Mutations in an antibody Fv designed against ribosome-binding factor A

The target was ribosome-binding factor A from Candidatus Atelocyanobacterium thalassa, a member of a bacterial family that helps the small ribosomal subunit mature. The site combined an acidic helix, carrying E60, E61 and E65, with the strand and loop leading into it and a neighbouring region of helix, loop and strand. All structures and binding outcomes described here were predicted, and none was measured.

Target sequence: MANSRRVSRISSLIKREISNMLLFDIKDDRVGAGMISITNVYLSGDLQHVKIFVSIYGTEELQLETMQGLRSSEGYVRKELAQRIRLRRAPDVQFFQDHSIEKGNEMLHLLNELRDTDTTEQDASSLI

Starting Fv: VH: EVQLLESGGGLVQPGGSLRLSCAASGFAIRYSAMNWVRQAPGKGLEWVSSILPSGKNIYYADSVKGRFTISRDNSKNTLYLQMNSLRAEDTAVYYCAGPDRPTRLEVWGQGTTVTVSS VL: DIQMTQSPSSLSASVGDRVTITCRSSQRIGNSLNWYQQKPGKAPKLLIFVASRLRSGVPSRFRGSGSETDFTLTISGLQPEDSATYYCQQAKRYPLTFGGGTKVEIK

Predicted complex (target, then binder):
Amino acid sequence: MANSRRVSRISSLIKREISNMLLFDIKDDRVGAGMISITNVYLSGDLQHVKIFVSIYGTEELQLETMQGLRSSEGYVRKELAQRIRLRRAPDVQFFQDHSIEKGNEMLHLLNELRDTDTTEQDASSLI
Amino acid sequence: EVQLLESGGGLVQPGGSLRLSCAASGFAIRYSAMNWVRQAPGKGLEWVSSILPSGKNIYYADSVKGRFTISRDNSKNTLYLQMNSLRAEDTAVYYCAGPDRPTRLEVWGQGTTVTVSS
Amino acid sequence: DIQMTQSPSSLSASVGDRVTITCRSSQRIGNSLNWYQQKPGKAPKLLIFVASRLRSGVPSRFRGSGSETDFTLTISGLQPEDSATYYCQQAKRYPLTFGGGTKVEIK
């Protein structure tokens, strides 16, 4: 059963929960959360994979270091999502950097390379 | 209240050494890019050095490479600048500065004065 | 290294005037540019970041614009308390670099 409405609903819930983690849980932690905005969340149709795109304020060098910290936190985020959203299986979590302002097509290239993720109704609306 | 407070400036002869300290309160420096910026008398601002949150990515202005060492002690919430082989052109007010994570705004200390003269 | 060229080096203007300060980078820096205000004997104060975003508490008469290599700080309706030296600074990559400064004086 292709349930695009369920995927879209869960994607929106994931975006909200990860935004809360960045504001309250991770923001006081090691990754400089006050400098990070979630720009997009894509959940696969099988609910097994979520890709989280972020925009980071700072120098190129700080952005790279912040991304390393976010990627190191993927396991923590997966565990927290499983508890907060109550899925049968927690999706694998990956963080990606959104450079859309500076490098117009770079995000599109990344999405094309990740085509095996479903193209189900990505919510390009606000992060809140 | 978020605050940075520099200390350790003074008068020193050419070739001498000083260690500057920057004590932070109201936020944790471990999560911030921390910076030293100097201003010679009557001159503009010059970036000196930065240390990123990991503590492993460290950058210096060419004018101070090999002579100055930035470091921090996260347990004391304090940033340091070890200045060796000082020259007259190092005479300046030295500011520490870093992002204020709760407000996303850069915080500056009041500065500490270093004078290098015979 | 990215050089920042700021002009004019000084200007004198009357209360109520519109003042324009320009900053040019030697390389494209997107919107990674900050503006600072410094009064004599004080530390610099961040006014504007990412080229155009005002720091909380900065009066709306300050506006930043531009991108890539050409940037402008505009003060619309100059006030006596705006007498200061203004610096641009690129935040794109290390080494960080400042413009030479613009001293703004009230006639």

Residues are numbered sequentially along each chain. The prefixes H: and L: mark the antibody's heavy and light chains, and unprefixed residues belong to the target. Each round was built on, and compared with, the current lead, initially the starting Fv.

Round 1 introduced H:L52R/L:R93M/L:Y94R and scored far below the current lead. H:L52, in CDR-H2, had packed against E61, L62 and E65. In CDR-L3, L:R93 had formed a salt bridge with E60, while L:Y94 lay against T59 and E61 and made a backbone hydrogen bond to E61. The variant had no reliable binding pose, and the loss could not be assigned to any one mutation.

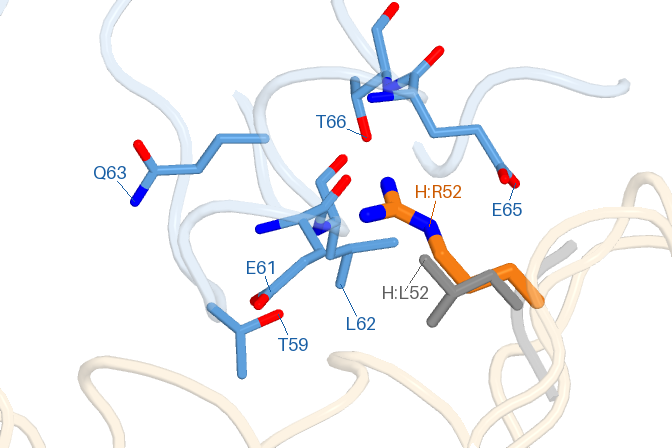
H:L52R overlaid on the earlier pose near E61, L62 and E65, with the old side chain gray, the new one orange and target residues blue. Only one of the repeated predictions is pictured each time, with dashes for its possible hydrogen bonds; the text counts only contacts that most of the models share.

In round 2, L:R93L alone ranked far worse. Leucine has no charge with which to replace the salt bridge to E60, and the complex could no longer be modelled with confidence.

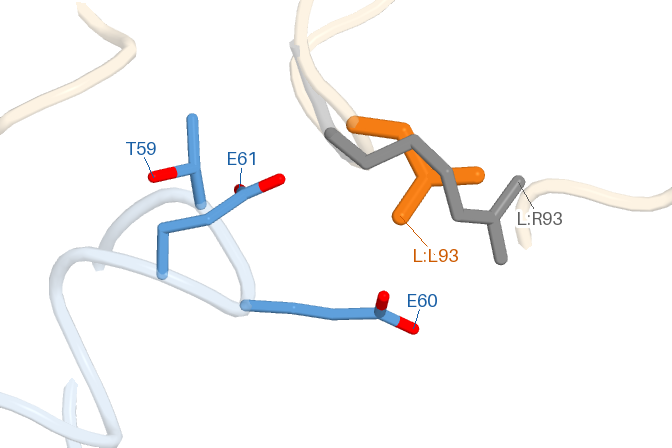
L:R93L overlaid on the earlier pose beside T59, E60 and E61.

Round 3 tested L:R93Y, which also fell far below the current lead. Tyrosine is large and can donate a hydrogen bond, but it is neutral, and no dependable pose emerged.

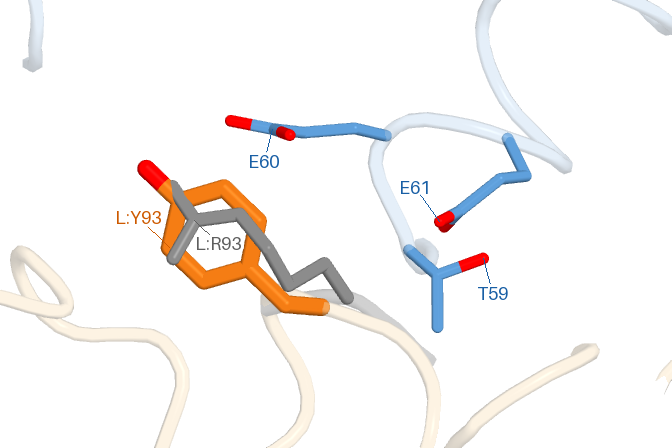
L:R93Y overlaid on the earlier pose near T59, E60 and E61.

With L:R93Q, round 4 again ranked far worse. Glutamine retains some of arginine's flexibility and polarity, yet the placement of the Fv was uncertain. Since aliphatic, aromatic and polar replacements had fared alike, the likely requirement was a positive charge within reach of E60. The arginine was kept.

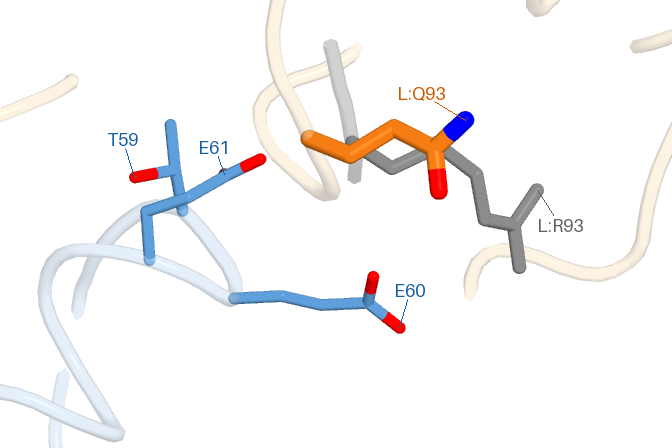
L:R93Q with T59, E60 and E61.

The round 5 variant, H:L52V/L:K92S/L:Y94H, scored far below the current lead. L:K92 had packed against E60, shared a backbone hydrogen bond with it, and formed salt bridges to both E60 and E102. Serine removed that charge, while valine and histidine offered less surface for packing around E61. Any of these might have explained the absence of a trustworthy pose.

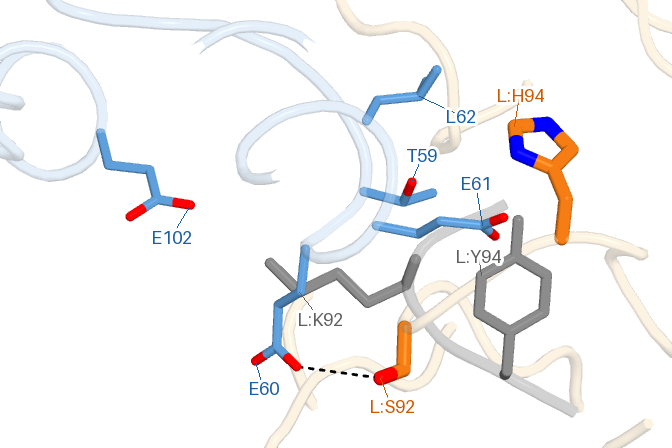
L:K92S and L:Y94H with T59, E60, E61, L62 and E102.

Round 6 combined H:R101G/L:R93Q/L:L96I and ranked far worse. H:R101, in CDR-H3, had only grazed G32 and G34, and L:L96 had only grazed T59. No convincing complex was predicted, but L:R93Q had produced that result by itself, so little was learned about the other two mutations.

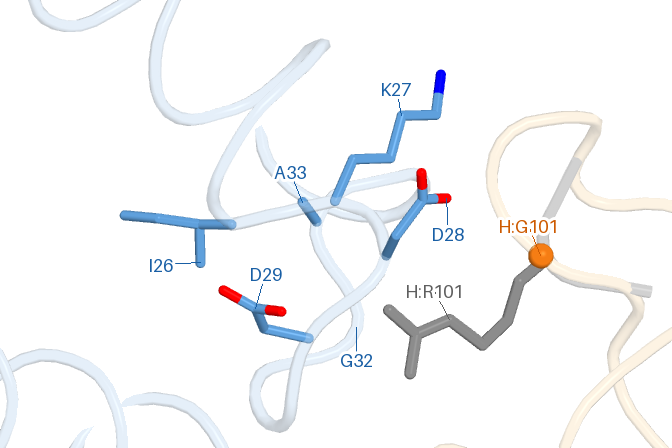
H:R101G overlaid on the earlier pose near I26, D29, G32 and A33.

In round 7, H:S54F/H:N57D/L:R93Y scored far below the current lead. H:S54 and H:N57 had both hydrogen-bonded to E65, the serine through its backbone as well as its side chain. Phenylalanine lacks the hydroxyl, and aspartate would be expected to repel a glutamate. The variant gave no secure pose, although the presence of L:R93Y left the cost of these CDR-H2 changes unknown.

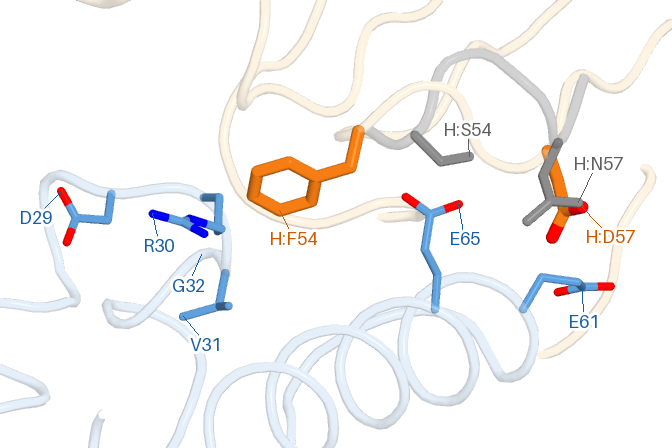
H:S54F and H:N57D overlaid on the earlier pose near R30, E61 and E65.

L:K92I, the sole mutation of round 8, ranked far worse. Isoleucine could in principle preserve the backbone hydrogen bond to E60, but it could form neither of the lysine's salt bridges, and the pose became unreliable. This suggested that the acidic patch favored a second positive side chain next to L:R93.

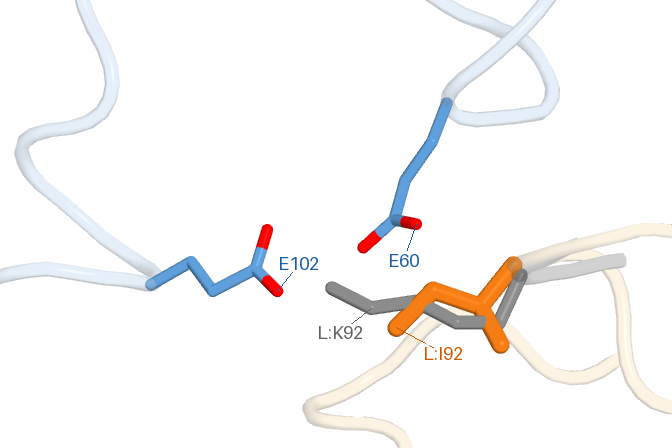
L:K92I overlaid on the earlier pose with E60 and E102.

Round 9 made H:L52G, and the design scored far below the current lead. Glycine removed the side chain that had rested on E61, L62 and E65, and the Fv could not be placed with confidence. Lost packing against the helix was a plausible cause, as was added flexibility in CDR-H2. The leucine stayed.

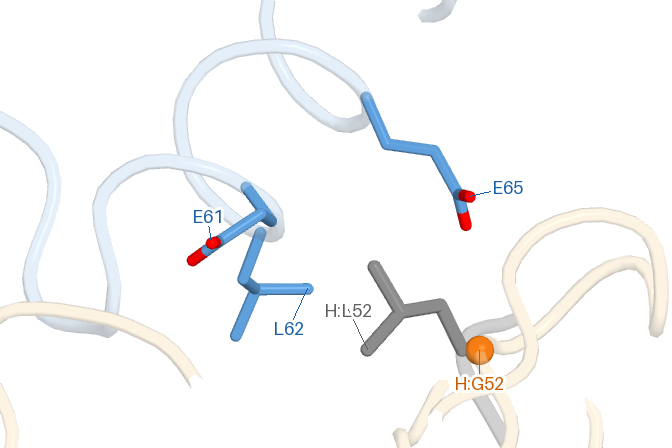
H:L52G overlaid on the earlier pose beside E61, L62 and E65.

In round 10, H:R101V ranked about level with the current lead. The pose shifted, and valine packed against G34 and M35 in place of the arginine's faint contacts with G32 and G34. This arginine thus appeared dispensable in the starting design, but the exchange brought no gain and was not retained.

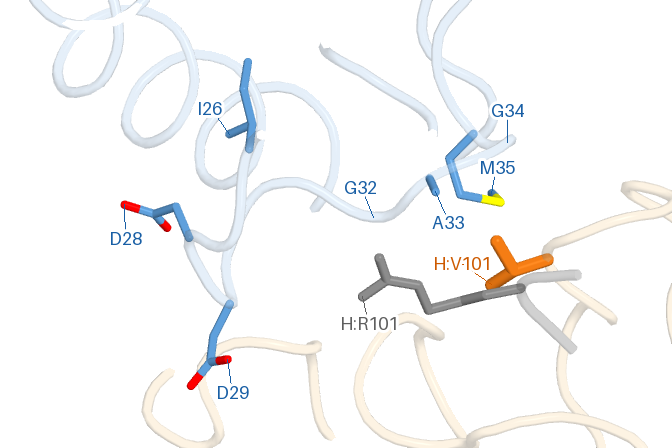
H:R101V with D29, G32, A33, G34 and M35.

Round 11 introduced H:P99V, which scored above the current lead and replaced it. The CDR-H3 proline had made no stable contact with the target, whereas valine packed against S125 in a shifted pose. Elsewhere, H:A33 gained packing on L62, H:P53 met D29, and H:R101 hydrogen-bonded to the backbone of I26. Removing proline's backbone constraint may have let the loop settle differently. L:K92 lost its salt bridge to E102, implying that E60 was its more important partner.

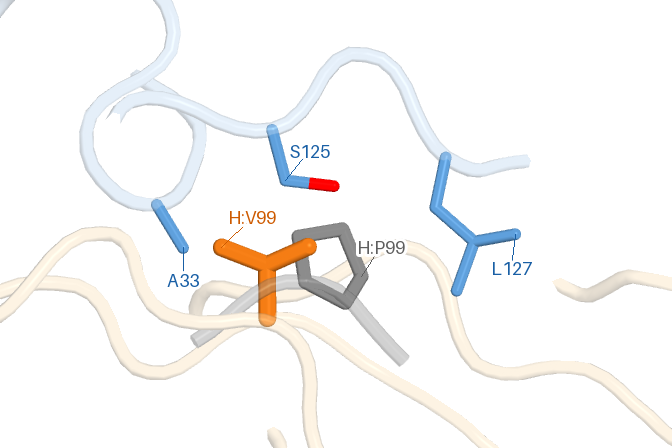
H:P99V near A33, S125 and L127, with the old binder overlaid on the new pose.

Round 12, H:Y59K/L:F49S/L:V50K, ranked far worse than the new lead. H:Y59 had packed against E61, the framework residue L:F49 against A124, and L:V50, in CDR-L2, against Y57. All three packing residues became polar or charged, and no credible pose remained. Placing lysine near E61 was evidently not enough to rescue the combination, though the individual effects were not separated.

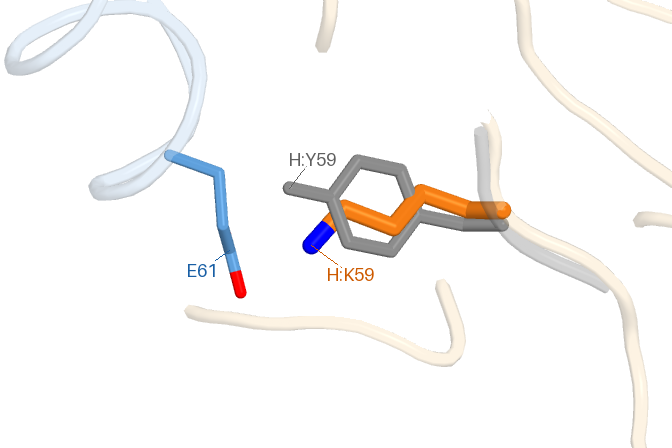
H:Y59K overlaid on the earlier pose beside E61.

H:R30N, in round 13, ranked better and became the current lead. The CDR-H1 arginine had packed against D29 and formed a salt bridge with it. Asparagine kept the packing and made a hydrogen bond instead. A shorter, less flexible donor may have suited this aspartate, although the contacts alone did not explain the gain.

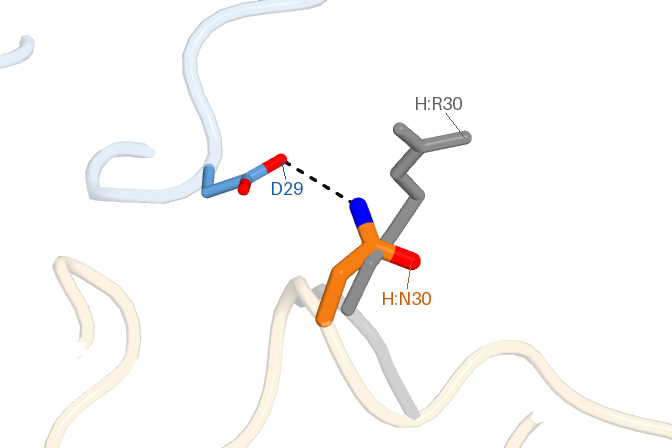
H:R30N beside D29.

Round 14 added H:Y31F/H:R104Q/L:L96I, scored above the current lead and was carried forward. H:Y31 had packed on D29 and G32 and shared a backbone hydrogen bond with A33, whereas phenylalanine packed on K27 and D29. At H:104, packing on M35 and a hydrogen bond to the I36 backbone gave way to packing on L23. L:L96 had rested on I128, while isoleucine only brushed T59. Elsewhere, H:R101 gained a hydrogen bond to the M21 backbone, L:F49 reached M35, and L:A91 made a backbone hydrogen bond with T59. Packing of H:P53 on L62 and of H:R101 on G32 was lost. The benefit could not be credited to a single mutation.

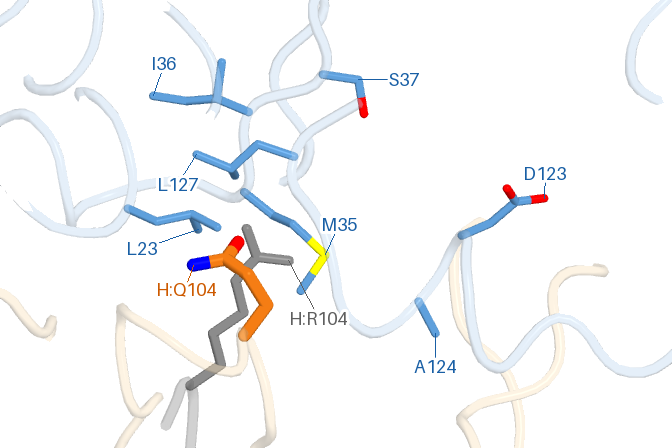
H:R104Q with L23, M35, I36 and A124.

The round 14 design was the best overall. It carried H:R30N/H:Y31F/H:P99V/H:R104Q/L:L96I, ranked far better than the start, and had a confidently predicted interface.

Final Fv: VH: EVQLLESGGGLVQPGGSLRLSCAASGFAINFSAMNWVRQAPGKGLEWVSSILPSGKNIYYADSVKGRFTISRDNSKNTLYLQMNSLRAEDTAVYYCAGVDRPTQLEVWGQGTTVTVSS VL: DIQMTQSPSSLSASVGDRVTITCRSSQRIGNSLNWYQQKPGKAPKLLIFVASRLRSGVPSRFRGSGSETDFTLTISGLQPEDSATYYCQQAKRYPITFGGGTKVEIK

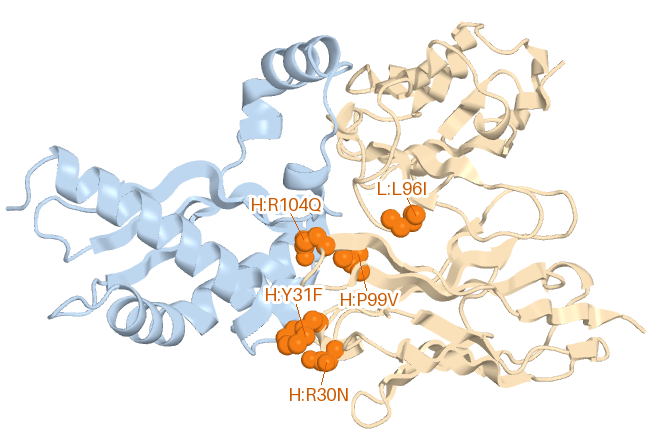
The final complex, with the target pale blue, the binder pale orange and side chains that differ from the start shown as orange spheres.

For this target, the predictions favored a binder anchored on the acidic helix, with positive side chains at L:92 and L:93 facing E60 and a leucine-like side chain at H:52 packed on E61, L62 and E65. Less directly tested features of the final model were small hydrogen-bond donors at H:54 and H:57 for E65, aromatic rings at H:59 and L:94 against E61, and hydrophobic residues at L:49 and L:50 against Y57. In that model H:R101, initially peripheral, hydrogen-bonded to the backbones of M21, L22, L23 and I26.

The predicted gains came from outside the anchor, with valine in place of proline at H:99, a neutral donor at H:30 for D29, and the joint changes at H:31, H:104 and L:96. The clearest changes to avoid were neutralizing either partner of E60 and stripping the side chain from H:52. Positive charge appeared necessary opposite E60, but the result at D29 showed that not every acidic residue called for it.